# Minibinder variants against ribosomal protein uL23

The target is the bacterial large ribosomal subunit protein uL23.

Target sequence: MNLYDVIKKPLITEKTTIEKDSKNVVSFEVDRDANKIEIKEAVEKLFKVEVAEVNTVNVAGKVKRFGRHYGKRSNWKKAYVTLKEGSSVDFFEI

Starting binder sequence: PSEAERKEARKIMKAGAKKQAKRKKEFVKLIKKNGLSKSVLAIVLLIFALMKKMLMNPLIKDPEDAKRVVARVNRWADSIEENIKALIAAQ

In silico complex, binder last:
């Protein structure tokens, strides 16, 4: 799997911003078929950081009606990536 | 890739990094102006730091790869902007 296809987009939510005090935790939407090892490798290689931990959650897609037919939005995978201390950039440079 | 191609890839990545540095400043101003939490600011800054590291990645030597990376980073910045605006509207 292409490393750029593993990490789909970063997520900004209140839940993401509260999950771990003082830790560098970032959340991503990732490819449904990506495992923790692939996600860790992608983050480390793409961002040149060290990853301490990856936790994933499968999120069920919602059922949506199209007239008299039903369609289901695709299930998706959320990854919580904890960066190792000391490998982080200065996030408060400003 | 040829030396000319490596130079072009560096140019593409550098231009992308300049654009994102400018957008970062704009988003910080927007977050502060609208009184969004320090947690939101911290996460946005973390994401921009990751984007900067990706745009400074010396292993990106091919111009087509550089274009792909810049395009993805632009889409990420657009998503961040949409999220910030949604948070402001929810206040």
């Amino acid at each position: 799997m292409n490393l750029y296809d593993v990490i789909k987009k970063p997520l900004i939510t209140e839940k993401t911003t509260i999950e771990k005090d003082s830790k560098n935790v970032v959340s991503f939407e990732v490819d449904r078929d990506a495992n923790k090892i692939e996600i860790k490798e992608a983050v480390e290689k793409l961002f040149k950081v060290e990853v301490a931990e990856v936790n994933t959650v499968n999120v069920a897609g919602k059922v949506k009606r199209f007239g008299r037919h039903y369609g289901k939005r695709s299930n998706w995978k959320k990854a919580y990536v904890t960066l190792k201390e000391g490998s982080s950039v200065d996030f408060f440079e400003i | 890739p040829s030396e000319a191609e490596r130079k072009e890839a560096r140019k593409i990545m550098k231009a992308g990094a300049k654009k994102q540095a400018k957008r970062k400043k704009e988003f910080v101003k927007l977050i502060k102006k609208n009184g969004l939490s320090k947690s939101v600011l911290a996460i946005v800054l973390l994401i921009f730091a990751l984007m900067k590291k990706m745009l400074m990645n010396p292993l990106i030597k091919d111009p087509e790869d550089a274009k792909r990376v810049v395009a993805r980073v632009n889409r990420w910045a657009d998503s961040i902007e949409e999220n910030i605006k949604a948070l402001i509207a929810a206040q």

All structures here are computed models, and every binding outcome is a prediction drawn from them rather than a measurement.

## Asn83 to Tyr

Replacing Asn83 with Tyr in binder helix 3 is predicted to be tolerated. Asn lies against target Ile12, while the larger Tyr also reaches target Thr13 and hydrogen bonds to Thr17. A few contacts shift elsewhere, and with no net gain the starting design remains the running best.

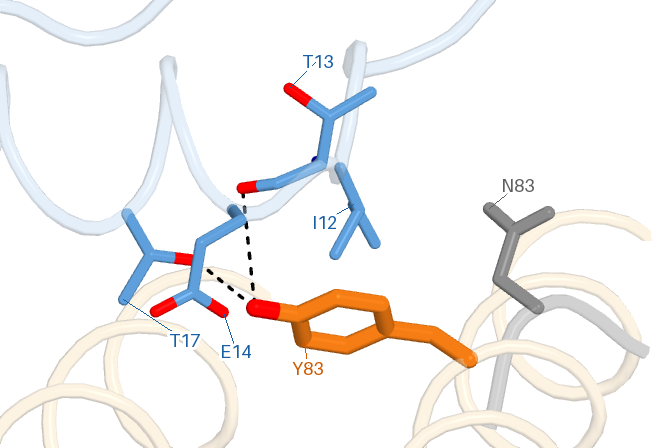
Asn83 to Tyr, with the old side chain in gray, the new one in orange, and target Ile12, Thr13, Glu14 and Thr17 in blue. Each close-up shows one of several predicted models, with close polar atoms joined by dashes; the text counts only contacts that most of the models share.

## Lys53 to Ile

Lys53 to Ile, in binder helix 2, is predicted to weaken binding and is dropped. Lys rests against target Phe47, Val49 and Val89, a reminder that much of its side chain is hydrocarbon. The shorter, branched Ile may fit this surface poorly, but the mutant cannot be placed reliably on the target, so its contacts are unknown.

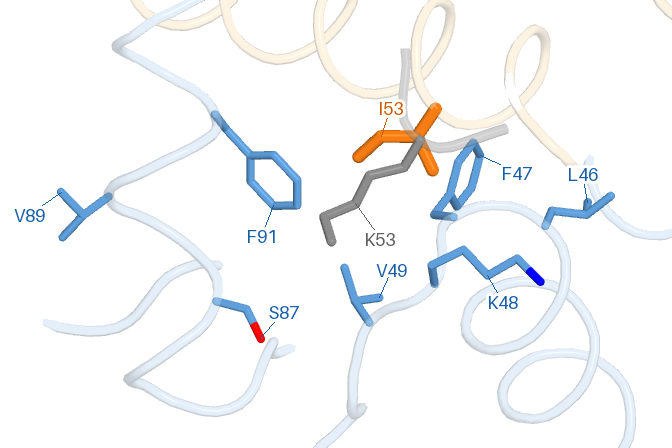
Lys53 to Ile, near target Phe47, Lys48, Val49, Val89 and Phe91.

## Leu50 to Ile and Asn57 to His

Together, Leu50 to Ile in binder helix 2 and Asn57 to His in the following loop are predicted to be damaging. Leu50 sits against target Val26 and Phe47, and Asn57 hydrogen bonds to the backbone of target Lys45. The mutant yields no trustworthy complex, and either replacement could be responsible. Neither is kept.

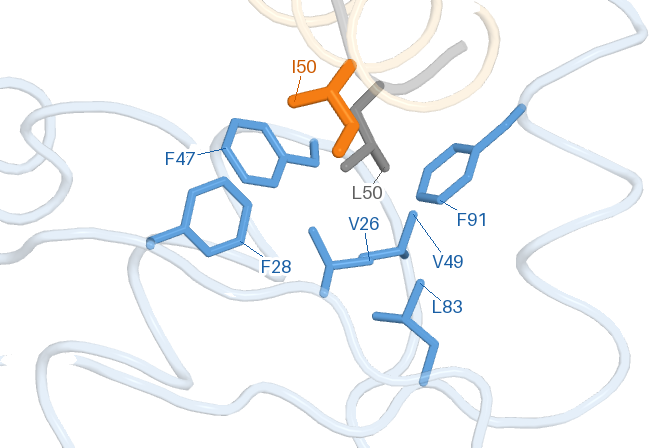
Leu50 to Ile, among target Val26, Phe28, Phe47 and Phe91.

## Lys52 to His

Lys52 to His, in binder helix 2, leaves predicted binding about the same. Neither side chain touches the target consistently, which probably explains the indifference. The starting design stays in place.

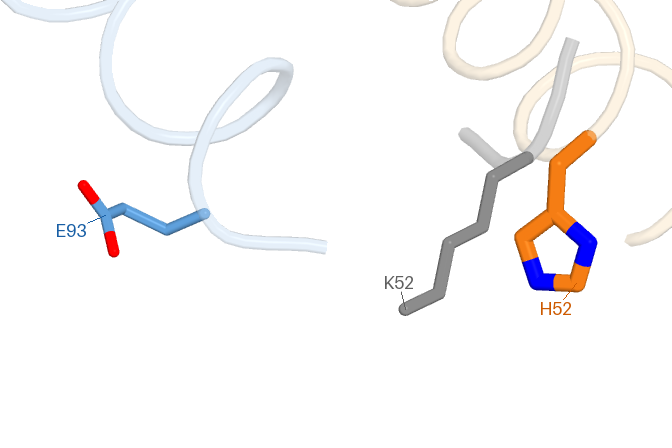
Lys52 to His, with target Glu93.

## Lys52 to Trp

A bulkier replacement at the same binder position, Lys52 to Trp, is also predicted to be tolerated. Unlike Lys, Trp reaches Ile94, the target's last residue. Touching a chain end, which is often mobile, seems to be worth little, and Trp is not adopted.

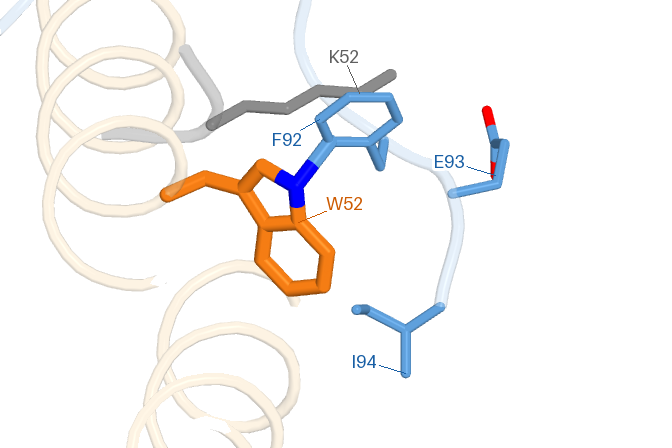
Lys52 to Trp, beside target Phe92, Glu93 and Ile94.

## Arg72 to Ile and Ser79 to Asp

Arg72 to Ile and Ser79 to Asp, both in binder helix 3, are jointly predicted to strengthen binding. Arg lies against target Tyr4, hydrogen bonds to its backbone and forms a salt bridge with target Asp5, whereas Ile only grazes Tyr4. Ser merely brushes target Lys9, but Asp pairs with its positive charge.

Contacts also shift elsewhere, with binder Asp65 now meeting target Tyr4. Neither replacement can be credited alone, and both enter the new running best.

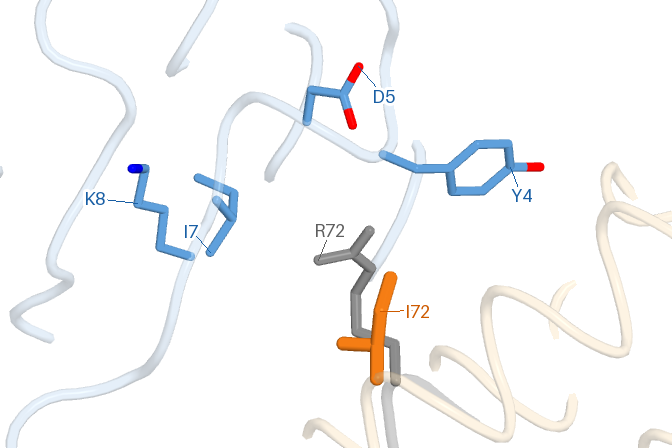
Arg72 to Ile, with target Tyr4, Asp5, Ile7 and Lys8.

## Ile47 to Val and Leu50 to Ile

With Ile47 to Val and Leu50 to Ile in binder helix 2, predicted binding is weaker, and the pair is discarded. In the running best, Ile47 covers target Pro10 and Ile12, and Leu50 meets target Phe28 and Phe47. No dependable arrangement emerges for the mutant. Both mutants carrying Ile50 fare poorly, suggesting that branching near the backbone is unwelcome there, though neither isolates that replacement.

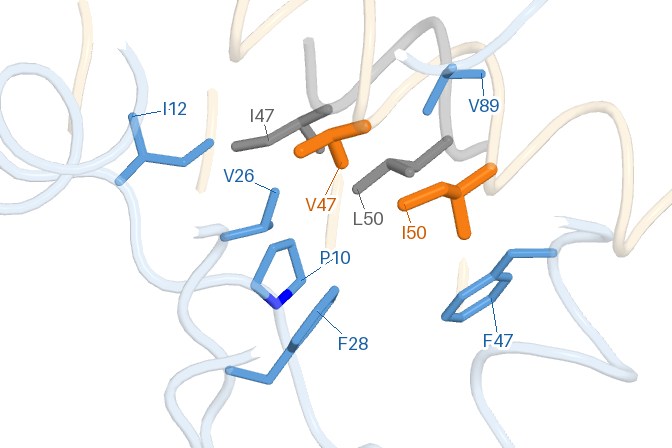
Ile47 to Val and Leu50 to Ile, with target Pro10, Ile12, Val26, Phe28 and Phe47.

## Ile43 to Leu and Asn57 to Gln

Ile43 to Leu in binder helix 2, combined with Asn57 to Gln in the loop, is predicted to be tolerated. Leu turns Ile's glancing contacts into firmer ones with target Ile12 and Thr17, and adds Lys20. Gln preserves Asn's hydrogen bonds to the backbone of target Lys45 and Leu46, but loses touch with Lys48. Both replacements conserve the side chain's chemistry, and the running best is unchanged.

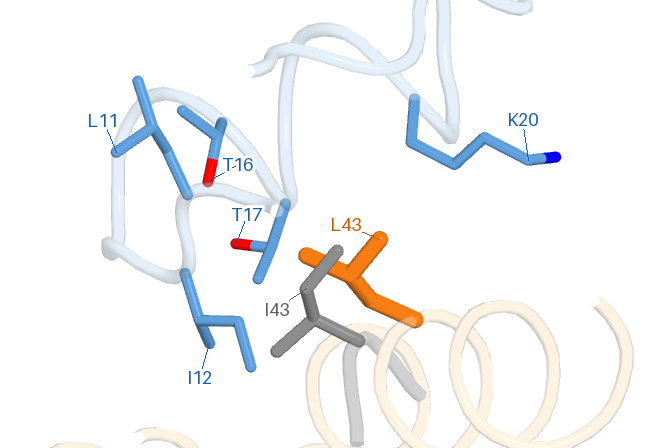
Ile43 to Leu, near target Leu11, Ile12, Thr16, Thr17 and Lys20.

## Ile80 to Leu

Ile80 to Leu, in binder helix 3, is predicted to diminish binding, so Ile stays. Both isomers contact target Ile12, leaving no obvious local explanation. Farther away, binder Lys24 parts from target Ile94, and binder Asn57 loses its hydrogen bond to target Leu46. The altered shape may change how the binder sits.

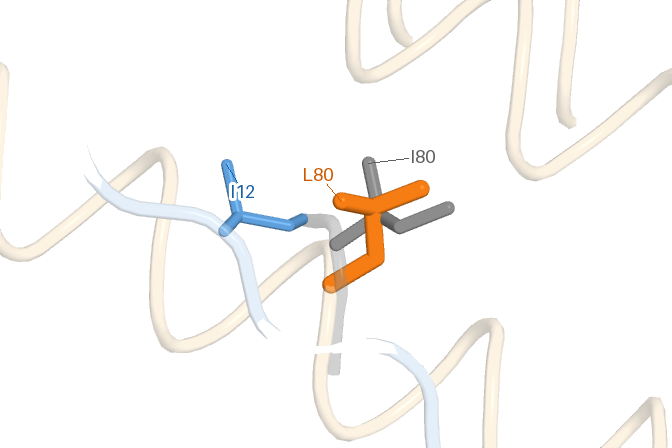
Ile80 to Leu, next to target Ile12.

## Ile47 to Trp and Arg68 to Val

Predicted binding holds steady with Ile47 to Trp in binder helix 2 and Arg68 to Val in helix 3. Trp retains target Pro10 and Ile12 and extends to Val26 and Phe28, while Val, like Arg, touches target Tyr4. Binder Leu50 loses target Phe28, so the large ring may mostly redistribute hydrophobic contact. The pair is not carried forward.

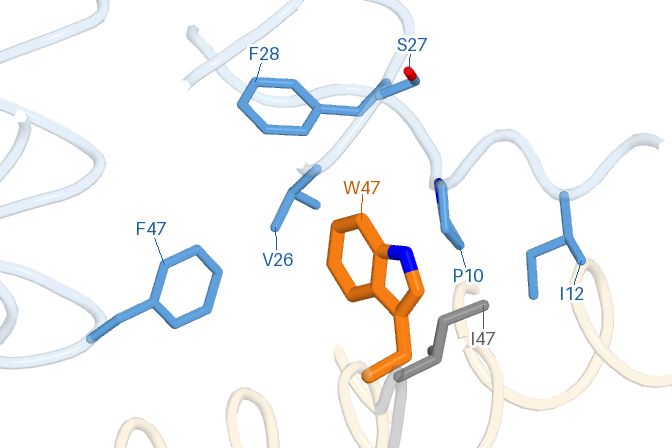
Ile47 to Trp, among target Pro10, Ile12, Val26, Phe28 and Phe47.

## Asp65 to Glu

Asp65 to Glu, in binder helix 3, is predicted to boost binding greatly. Asp already touches target Tyr4, and Glu keeps that contact while adding a hydrogen bond to it. The charge is the same, so the likely explanation is reach: an extra methylene lets the carboxylate meet the tyrosine at a suitable distance. This mutant becomes the running best.

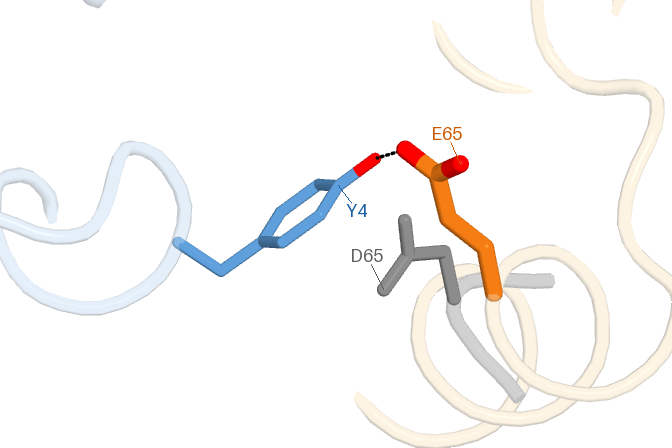
Asp65 to Glu, beside target Tyr4.

## Asn83 to Gln

Asn83 to Gln, in binder helix 3, is predicted to be advantageous and joins the running best. Asn now only skims target Ile12, whereas Gln lies against it and hydrogen bonds to the backbone of target Pro10 and Ile12. Binder Lys53 also gains a hydrogen bond to the backbone of target Lys48. Since Tyr83 brings no gain in the starting design, a longer, flexible amide probably matters more than bulk.

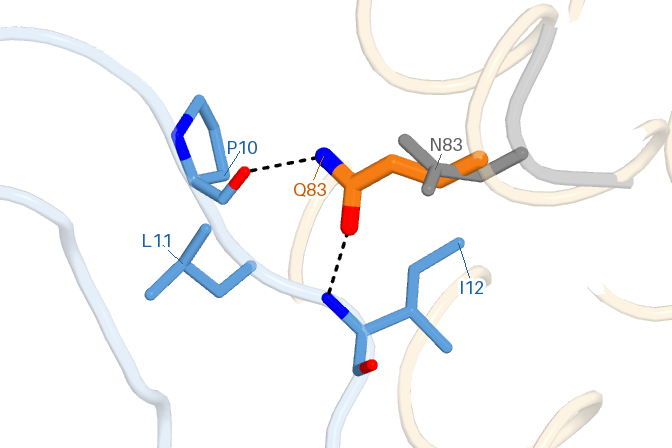
Asn83 to Gln, alongside target Pro10, Leu11 and Ile12.

## Met13 to Ala and Met54 to Ile

Combining Met13 to Ala in binder helix 1 with Met54 to Ile in helix 2 is predicted to weaken binding. Met54 spans target Tyr4, Leu46 and Phe47, but the shorter Ile misses Tyr4, and binder Glu65 also stops resting against that ring. Position 13 makes no lasting target contact either way, although Ala could affect the binder's fold. Poorer coverage of Tyr4 is a plausible but unisolated cause, and both methionines stay.

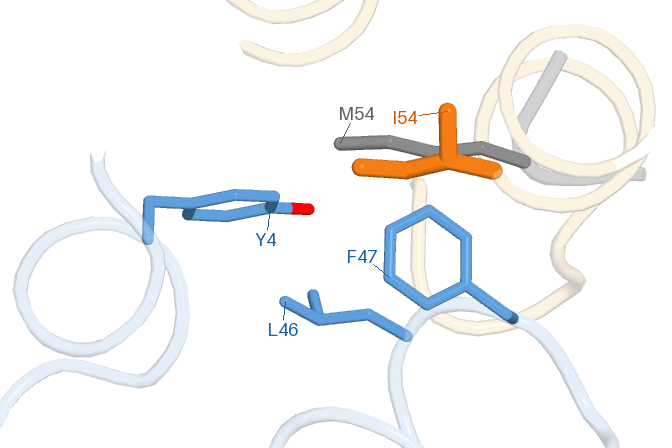
Met54 to Ile, with target Tyr4, Leu46 and Phe47.

## Ile43 to Asp

Ile43 to Asp, in binder helix 2, is predicted to be tolerated. Ile's hydrophobic contact with target Ile12 gives way to a hydrogen bond to the backbone of target Thr13 and a salt bridge with Lys15. The polar interactions apparently offset the loss, and the running best keeps Ile.

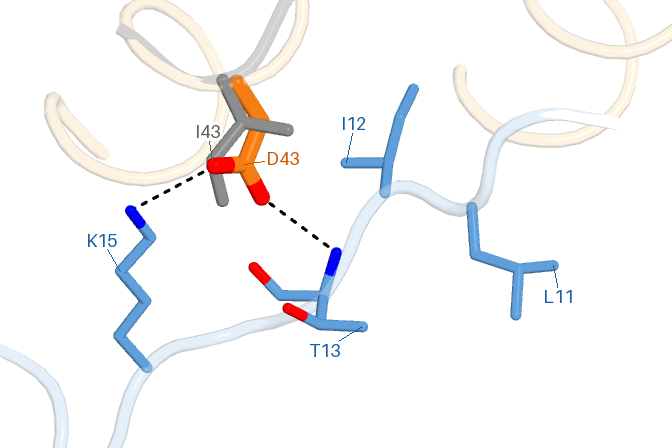
Ile43 to Asp, near target Leu11, Ile12, Thr13 and Lys15.

## Leu59 to Asp

Leu59 to Asp, in the binder loop between helices 2 and 3, makes little difference to predicted binding. Leu hardly reaches target Lys48, while Asp forms a salt bridge with it. Surface charge pairs often earn little because water competes for both partners, which may apply here. Leu is retained.

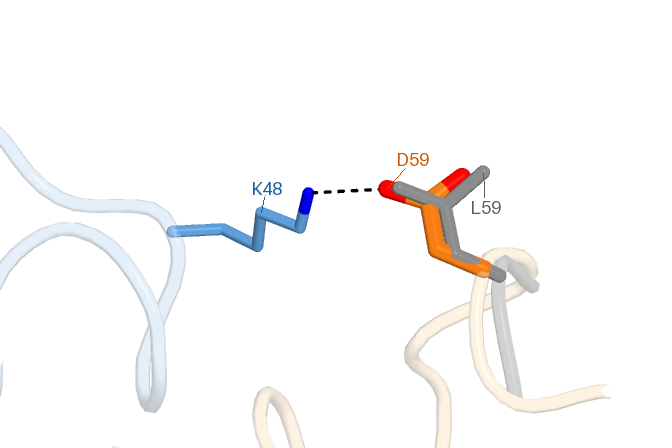
Leu59 to Asp, beside target Lys48.

## Asp79 to Ser

Returning Asp79 to Ser in binder helix 3 is predicted to be neutral. In the running best, Asp leans on target Lys9, whereas Ser makes only faint contact with Lys9 and Pro10. Asp79 therefore looks dispensable in this design. That hints at a role for Ile72 in their earlier joint gain, although the binder has changed since. The running best keeps Asp.

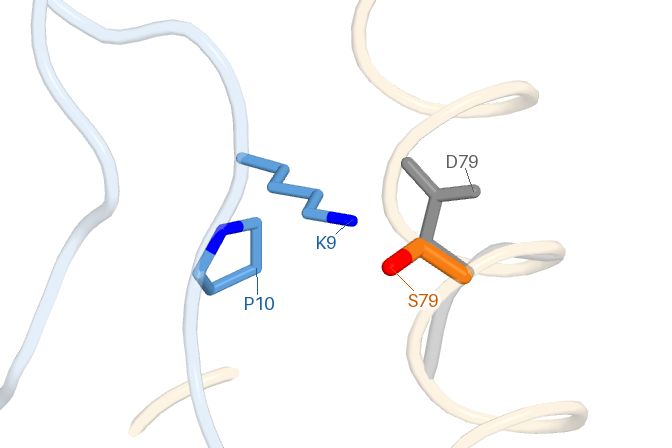
Asp79 to Ser, with target Lys9 and Pro10.

## Leu46 to Phe and Lys53 to Asn

Leu46 to Phe and Lys53 to Asn, both in binder helix 2, are predicted to be tolerated together. Leu touches target Asn24, and Phe adds target Val26 and Leu83. Lys contacts target Phe47 and Phe91 and hydrogen bonds to the backbone of Lys48. Asn loses Phe91 but stays against Phe47, bonding to that residue's backbone instead. The two replacements may compensate for each other, and neither is adopted.

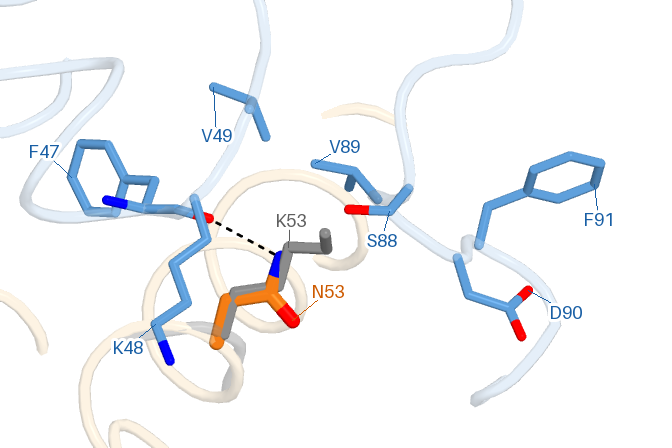
Lys53 to Asn, near target Phe47, Lys48, Val49 and Phe91.

## The overall best design

The best design carries Asp65 to Glu, Arg72 to Ile, Ser79 to Asp and Asn83 to Gln, all in helix 3. Its interface is modelled with confidence, and its predicted binding is far stronger than that of the start.

Final binder sequence: PSEAERKEARKIMKAGAKKQAKRKKEFVKLIKKNGLSKSVLAIVLLIFALMKKMLMNPLIKDPEEAKRVVAIVNRWADDIEEQIKALIAAQ

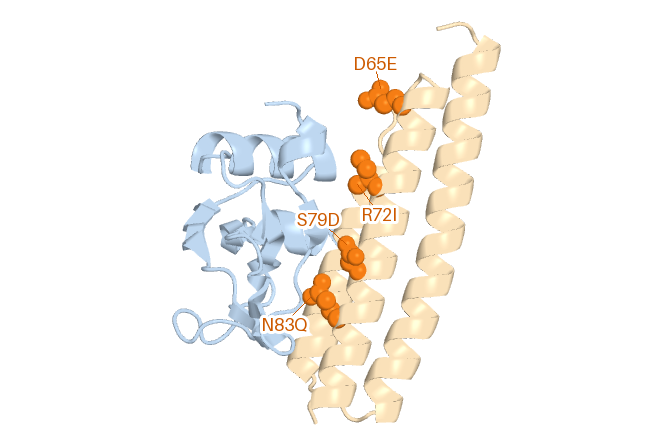
The whole final complex, with the target pale blue, the binder pale orange, and side chains that differ from the start as orange spheres.

## What this target wants from a binder

The predictions favor a hydrophobic center flanked by polar side chains long enough to form hydrogen bonds. In the center, binder Leu50, Lys53, Met54 and Trp76 gather around target Phe47. Trp76, which is never varied, also covers target Ile7 through Pro10. On one flank, binder Glu65 hydrogen bonds to target Tyr4, with binder Met54, Arg68, Val69 and Ile72 around the same residue. On the other, binder Gln83 engages the target backbone at Pro10 and Ile12. Glu65 and Gln83 have the clearest individual support.

The models argue against Ile at binder position 53 and Leu at 80. Less certainly, because the evidence comes from paired replacements, they also disfavor Ile at 50 and 54. Binder positions 43, 52, 59 and 79 accept varied chemistry, and simply adding a contact or salt bridge there is not expected to strengthen binding.